Researcher: The target is the ribonuclease VapC from Rhizobiaceae: MFLETSALVEYFIGGPDYERVARALDRRETPFCTSPTVLFEAATVLASKRSIPVQDAAALVHDLLAELNVEVLSATRDTASIAIDAFARYGKGRHPAKLNFGDCFSYAGARQSGLPLLYVGGDFARTDLA

The starting nanobody, numbered sequentially: EVQLVESGGGLVQAGESLRLSCAASGSISRIFYMGWYRQPPGKQREGVAAILLRDEIRYAESVKGRFAISKANAKNTVYLQMNSLRPEDTAVYYCKVWEPRGEYWGQGTQVTVSS

Co-folded model of the target and the binder:
Amino acid sequence: MFLETSALVEYFIGGPDYERVARALDRRETPFCTSPTVLFEAATVLASKRSIPVQDAAALVHDLLAELNVEVLSATRDTASIAIDAFARYGKGRHPAKLNFGDCFSYAGARQSGLPLLYVGGDFARTDLA
Amino acid sequence: EVQLVESGGGLVQAGESLRLSCAASGSISRIFYMGWYRQPPGKQREGVAAILLRDEIRYAESVKGRFAISKANAKNTVYLQMNSLRPEDTAVYYCKVWEPRGEYWGQGTQVTVSS
């Protein structure tokens, strides 16, 4: 599974989908990956929501990724091209999915890995990665 | 339900030491963050020390070398050893625990350092 920011934040903060996300992460036979933009976005959201230094939030994200043996994929020129195509098709102001910068790079990472996207919320539900 | 009980505060002279304890009761599945915050008189609450997910330890610059955080896993207890206390360390000290179901704060314990 490609771990999307919304899924990581749900796991750390707790919410209506926590149990579903926790069960998905507990399937240790499943390969996990994510992207550098997810790392950045998760750390900044957690720092804000828990009023902690961003470096402490980043350490927590790194610790979870290490525990789950998550591969962090490189962002390349091809990654950016796919993210631009995702924005053209599903972007905020263009489509009901309203994908933002981070969403488009999560979309690109999932496409490049060929793995299913683990997410919460409605944005990706309106894309071909649902 | 998770409850946090702080102890160990009090009035001390500058240069002396205190040890704070925070015991977590109730069922805790997974701890992401255990730490200490303080609120000096008339100021905002600030972070002091923390233990993160893989036992990584963080300190505020103002307390590095003087304070030491530790934990007792079997007791779900976090400690703050405060050495070489200064009047500016005067504050209400709070412990904080963050786990998947939420974040929890203790009621606070007063530390007063007189010159």

Modeller: All structures and outcomes here come from computation, and none is measured.

Researcher: Which binds more strongly, Y33N+L53H or the starting design?

Modeller: The start, by a wide predicted margin. Its Tyr33 rests on target Ile52, and its Leu53 on target Asp63 and Leu64. More polar side chains may suit those contacts poorly, but the variant has no reliable pose to inspect.

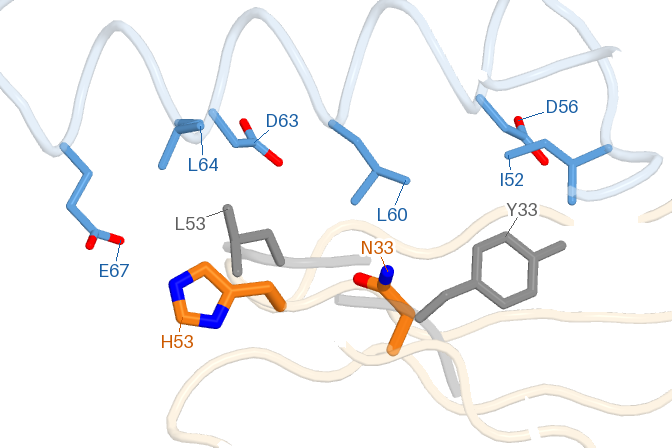
Y33N+L53H overlaid on the earlier pose, with old side chains gray, new ones orange, and target residues including Ile52, Asp63 and Leu64 blue. Only one of the repeated predictions is pictured each time, with dashes for its possible hydrogen bonds; the text goes by what most predictions agree on, which may be fewer bonds.

Researcher: Could L52N+E56N+R58H cost the binder some grip?

Modeller: Yes, the predicted grip loosens greatly, with no dependable placement. Binder Leu52 and Arg58 both lie against target Asp56, the arginine forming a salt bridge that a mostly neutral histidine is unlikely to keep. That may outweigh relieving the repulsion between binder Glu56 and target Asp63.

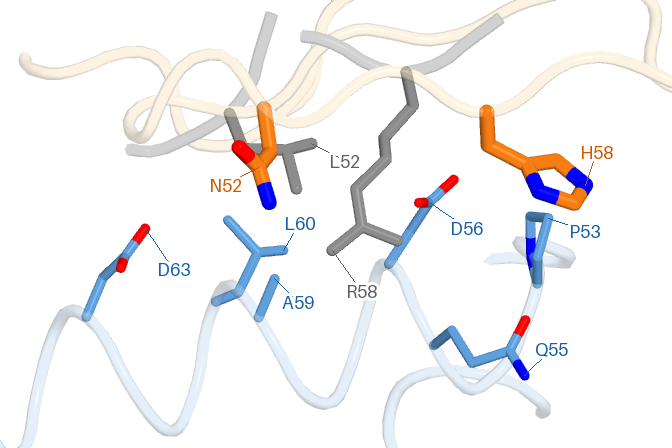
L52N and R58H with target Gln55, Asp56 and Leu60.

Researcher: Is binding better after W98A+E99D+P100I, or not?

Modeller: Better, the prediction says, and this becomes the working design. Binder Trp98 touches target Phe12, Leu46, Arg50 and Leu60, while Ala98 keeps only Arg50. In exchange, the backbones of binder Asp99 and Ile100 hydrogen-bond to that arginine, and Ile100 adds target Ile13 and Gly14 to proline's contact with Tyr18.

Elsewhere, binder Phe32 leaves target Tyr11 and gains Leu46 and Arg50, and binder Tyr33 hydrogen-bonds to target Asp56, although binder Arg30 loses its salt bridge to target Glu67. Shedding a bulky ring and a rigid proline may let the CDR3 loop settle closer, but no swap can be credited alone.

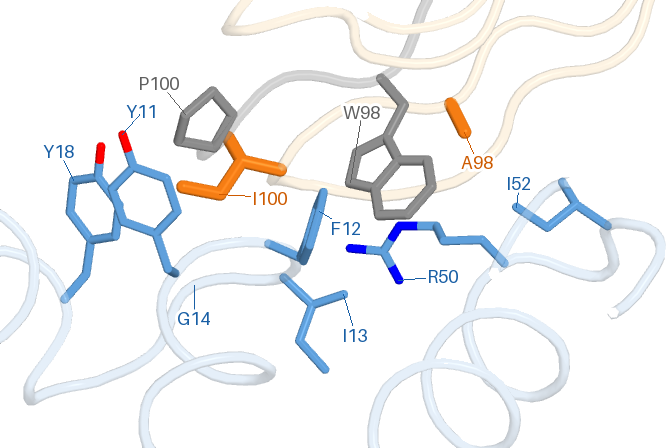
W98A and P100I with target Phe12, Ile13, Tyr18 and Arg50.

Researcher: Is Y33K+L53F+D99E an upgrade or a downgrade?

Modeller: A steep predicted downgrade, without a trustworthy pose. Lysine removes the binder's ring against target Ile52 and Asp56, and phenylalanine may crowd the space binder Leu53 fills beside target Phe12, Leu60 and Asp63. Glu99 could also disturb the loop's backbone bond to target Arg50.

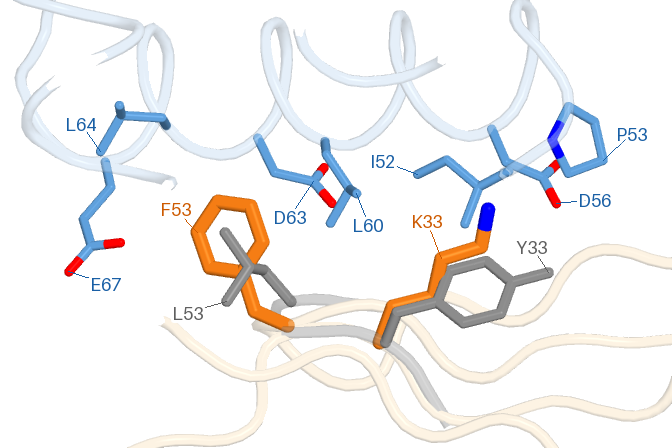
Y33K and L53F overlaid on the earlier pose, with target Ile52, Asp56 and Leu60.

Researcher: How does Y33L+I100N rank against the working design?

Modeller: The working design is predicted to bind far more strongly. The variant sits differently, its Leu33 only grazing target Tyr18 and Glu19, and its Asn100 target Arg23 and Asp26. Losing both an aromatic ring and a nonpolar contact plausibly unseats the original pose.

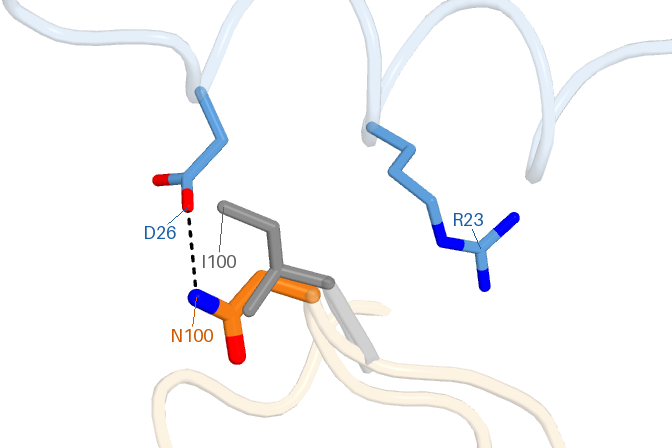
I100N with target Arg23 and Asp26, the old binder overlaid on the new pose.

Researcher: Could D99S+G102K weaken the hold?

Modeller: Yes, the modelled hold weakens sharply, and no clear pose emerges. Binder Asp99 bonds to target Arg50 through its backbone, and binder Gly102 brushes the same residue. Removing an acid and adding a lysine near that arginine may create repulsion or reshape the loop.

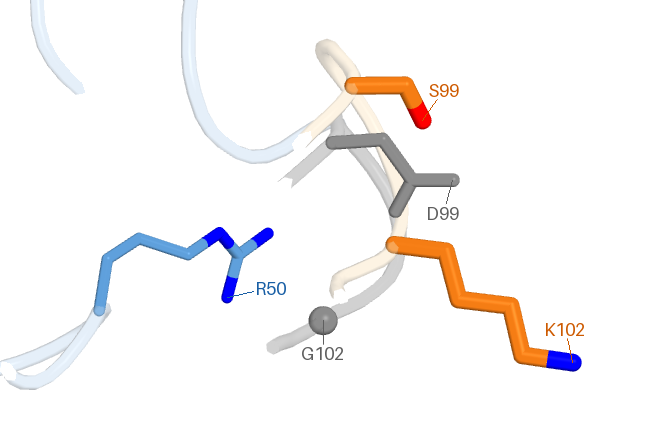
D99S+G102K with target Arg50.

Researcher: Does Y33W+R58G improve binding?

Modeller: No, predicted binding is much worse, and the placement is uncertain. Glycine gives up binder Arg58's contact with target Gln55 and its salt bridge to Asp56. Tryptophan enlarges the ring beside that same aspartate, and this variant cannot separate the two effects.

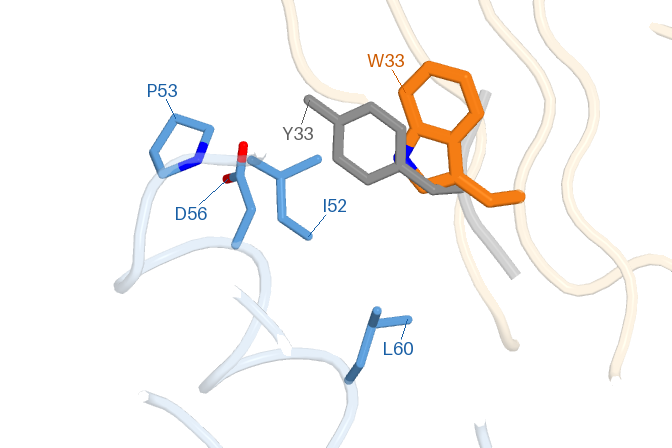
Y33W with target Ile52, Pro53 and Asp56.

Researcher: Upgrade or downgrade for R58Y+A98W+I100P?

Modeller: A large downgrade in the prediction, with no convincing pose. Binder positions 98 and 100 revert to their starting residues, probably undoing the closer fit around target Arg50, while tyrosine cannot replace the positive charge facing target Asp56.

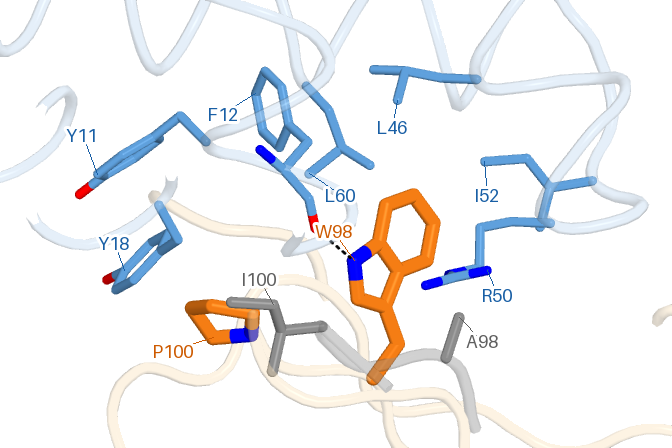
A98W and I100P with target Phe12, Tyr18, Leu46 and Arg50.

Researcher: Which is stronger, L53R+R58K+E103Y or the working design?

Modeller: The working design, by far, as computed. Arg53 brings charge to where the binder's leucine meets nonpolar target Phe12 and Leu60. Tyr103 replaces a glutamate that lies against target Arg50 and hydrogen-bonds to Ser51, and Lys58 shortens the reach toward target Asp56. Without a reliable pose, each remains a suspect.

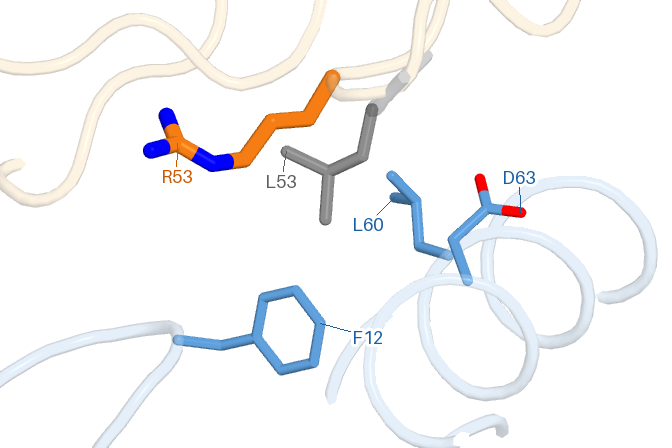
L53R overlaid on the earlier pose, with target Phe12, Leu60 and Asp63.

Researcher: Might A98Q+G102W+E103N loosen the grip?

Modeller: Yes, it is predicted to loosen severely, leaving no settled arrangement. All three binder positions border target Arg50. Two tiny residues grow and a negative charge disappears, so crowding and lost attraction are both plausible.

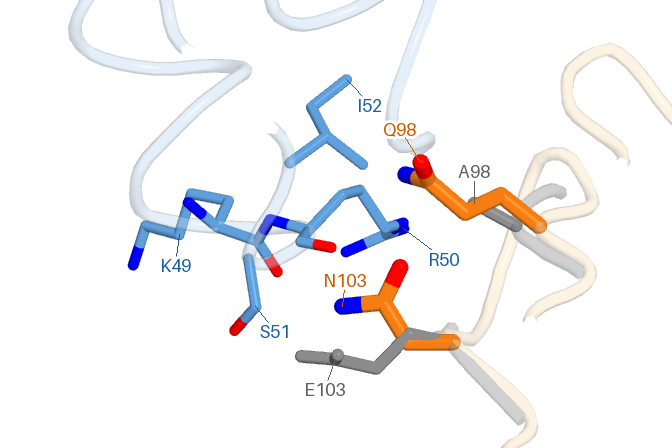
A98Q and E103N overlaid on the earlier pose, with target Arg50 and Ser51.

Researcher: Is binding better with R54E+R58K+E103D?

Modeller: No, it is expected to be far worse, and the pose is unresolved. Glu54 puts a binder acid near target Asp63 and Glu67, inviting repulsion. The other swaps preserve charge but shorten the side chains, which may strain the bonds to target Asp56 and Ser51.

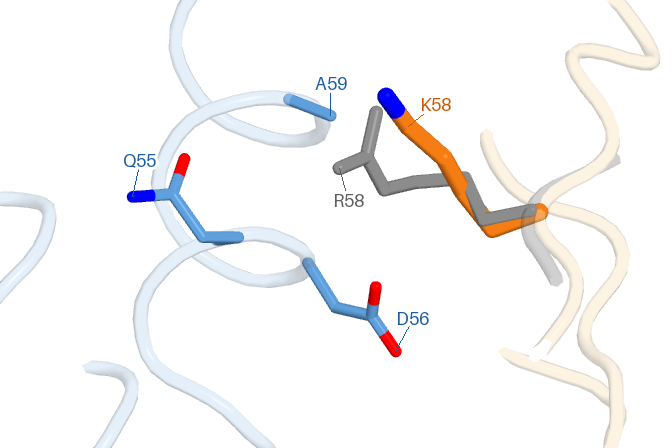
R58K with target Gln55, Asp56 and Ala59.

Researcher: Is R30Y+Y33D+G102R a step up or down?

Modeller: A long step down in predicted binding, with no credible pose. Judging from the working design, binder Asp33 would face target Asp56 and binder Arg102 would neighbour target Arg50, both like-charge pairings. Binder Arg30's contact with target Tyr11 may change too.

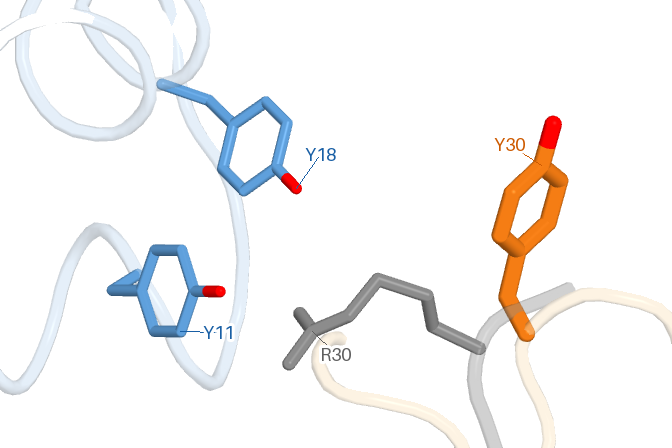
R30Y overlaid on the earlier pose, with target Tyr11 and Tyr18.

Researcher: Rank R30G+A98V+I100L against the working design.

Modeller: The working design is predicted to be stronger. Binder Gly30 loses target Tyr11, while Val98 still touches target Arg50. Binder Leu100 keeps target Tyr18 and gains a backbone bond with Gly14, but loses Ile13. The backbone bonds from binder 99 and 100 to target Arg50 vanish, as does binder Glu103's bond to target Ser51. Even conservative swaps seem able to disturb this network.

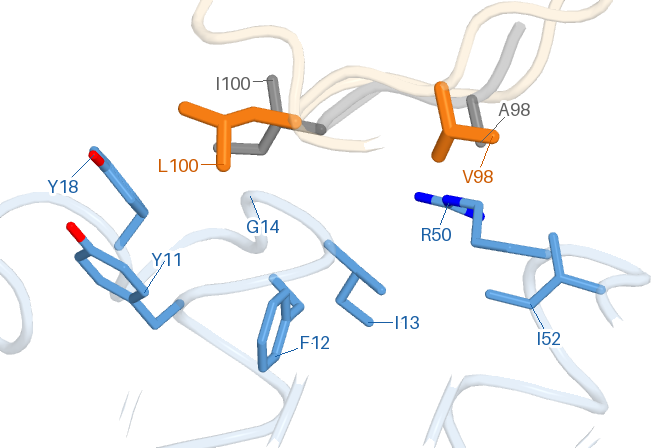
A98V and I100L with target Gly14, Tyr18 and Arg50.

Researcher: Could Y33W+E56R cost some grip?

Modeller: No, the predicted grip tightens greatly, making this the working design. Binder Trp33 retains the contacts with target Ile52 and Asp56, hydrogen bond included, and adds Pro53. Binder Arg56 turns repulsion from target Asp63 into a salt bridge and touches Ala59. Binder Arg54 also pairs with target Glu67, though binder Leu53 loses target Phe12 and Asp63.

The swaps share the credit. Since tryptophan fits here, losing Arg58 looks the likelier problem in Y33W+R58G.

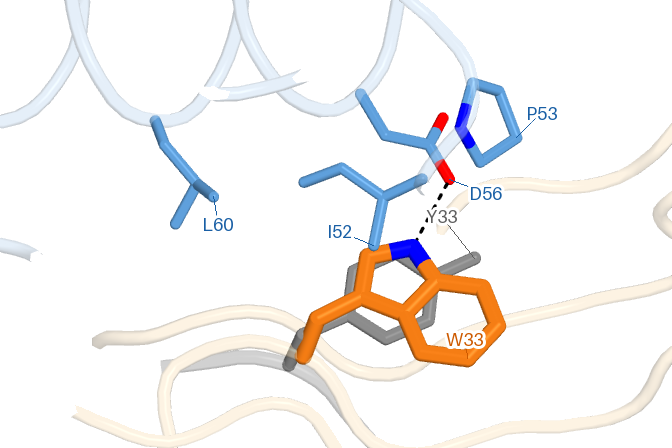
Y33W with target Ile52, Pro53, Asp56 and Leu60.

Researcher: Is binding better after I28L+S29E+I100F?

Modeller: Better, yes, as modelled, and all three swaps carry forward. Binder Phe100 keeps isoleucine's contacts and the backbone bond to target Arg50, and also reaches target Phe12, while binder Phe32 gains target Ile13. Binder positions 28 and 29 make no lasting contact before or after. A broad ring against this aromatic patch is therefore the likeliest explanation, though it is not tested alone.

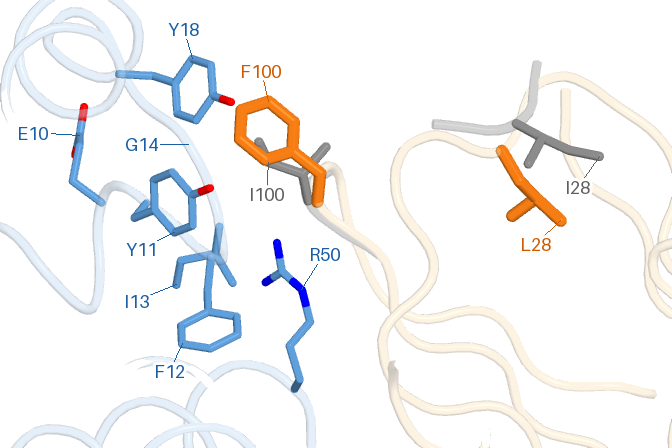
I28L and I100F with target Phe12, Ile13, Gly14 and Tyr18.

Researcher: Is W33Y+R56Y an upgrade or a downgrade?

Modeller: A major predicted downgrade. Binder Tyr33 still meets target Ile52 and Asp56, but misses Pro53 and here makes no hydrogen bond. Binder Tyr56 keeps target Ala59 without the salt bridge to Asp63. Binder Arg54 picks up that aspartate, apparently without making good the loss.

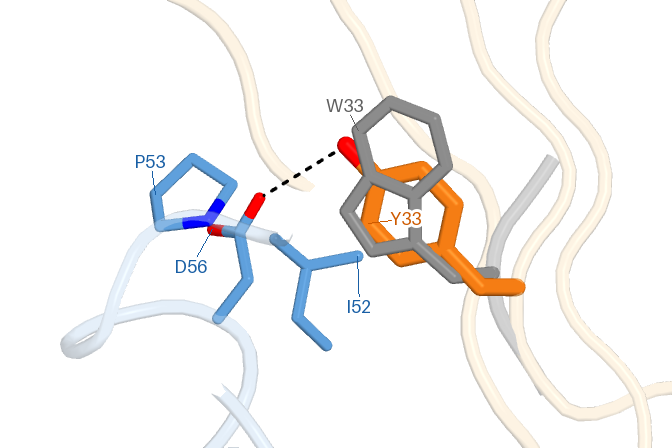
W33Y with target Ile52, Pro53 and Asp56.

Researcher: Which binds more strongly, W33L+L52W+E103K or the working design?

Modeller: The working design, by a large computed margin, and the variant cannot be placed reliably. Leu33 offers less surface to target Ile52 and Pro53 and has no side-chain hydrogen bond donor. Trp52 may crowd target Asp56 and Leu60, while Lys103 brings positive charge beside target Arg50.

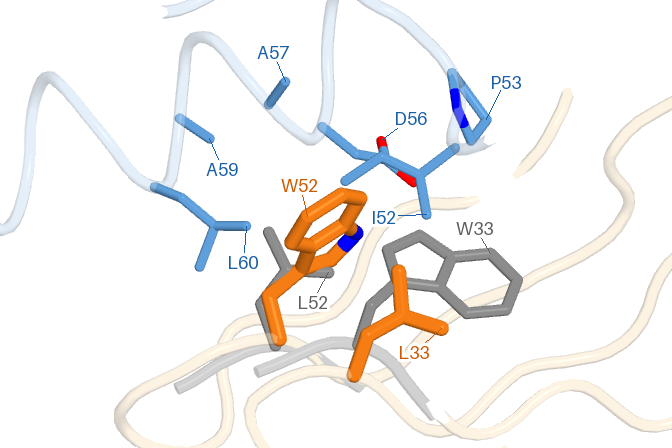
W33L and L52W overlaid on the earlier pose, with target Ile52, Pro53, Asp56 and Leu60.

Researcher: Which design is best overall?

Modeller: The one carrying I28L+S29E+Y33W+E56R+W98A+E99D+I100F, predicted to bind far better than the start, with a confidently modelled interface: EVQLVESGGGLVQAGESLRLSCAASGSLERIFWMGWYRQPPGKQREGVAAILLRDRIRYAESVKGRFAISKANAKNTVYLQMNSLRPEDTAVYYCKVADFRGEYWGQGTQVTVSS

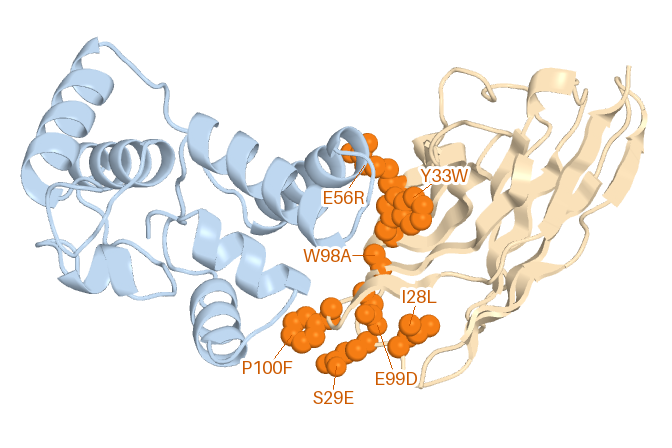
The whole final complex, target pale blue and binder pale orange, with side chains that differ from the start as orange spheres.

Researcher: What does this target want from a binder?

Modeller: The predictions favor arginines at binder 54, 56 and 58, pairing with Glu67, Asp63 and Asp56 along an acidic target helix, with binder Leu52 and Leu53 against that helix's Leu60. They favor aromatic rings on the binder for the nonpolar patches: Trp33 over target Ile52 and Pro53, Phe32 against target Phe12 and Leu46, and Phe100 across target Phe12, Ile13 and Tyr18. Around target Arg50 and Ser51, they favor a close-fitting loop that offers backbone hydrogen bonds, with small Ala98 and Gly102 and acidic Asp99 and Glu103.

Because the swaps come in groups, the cautions are inferences: avoid acids facing the acidic helix, bulk or positive charge at binder 98, 102 and 103, nonaromatic residues at binder 33, and replacing binder Arg58.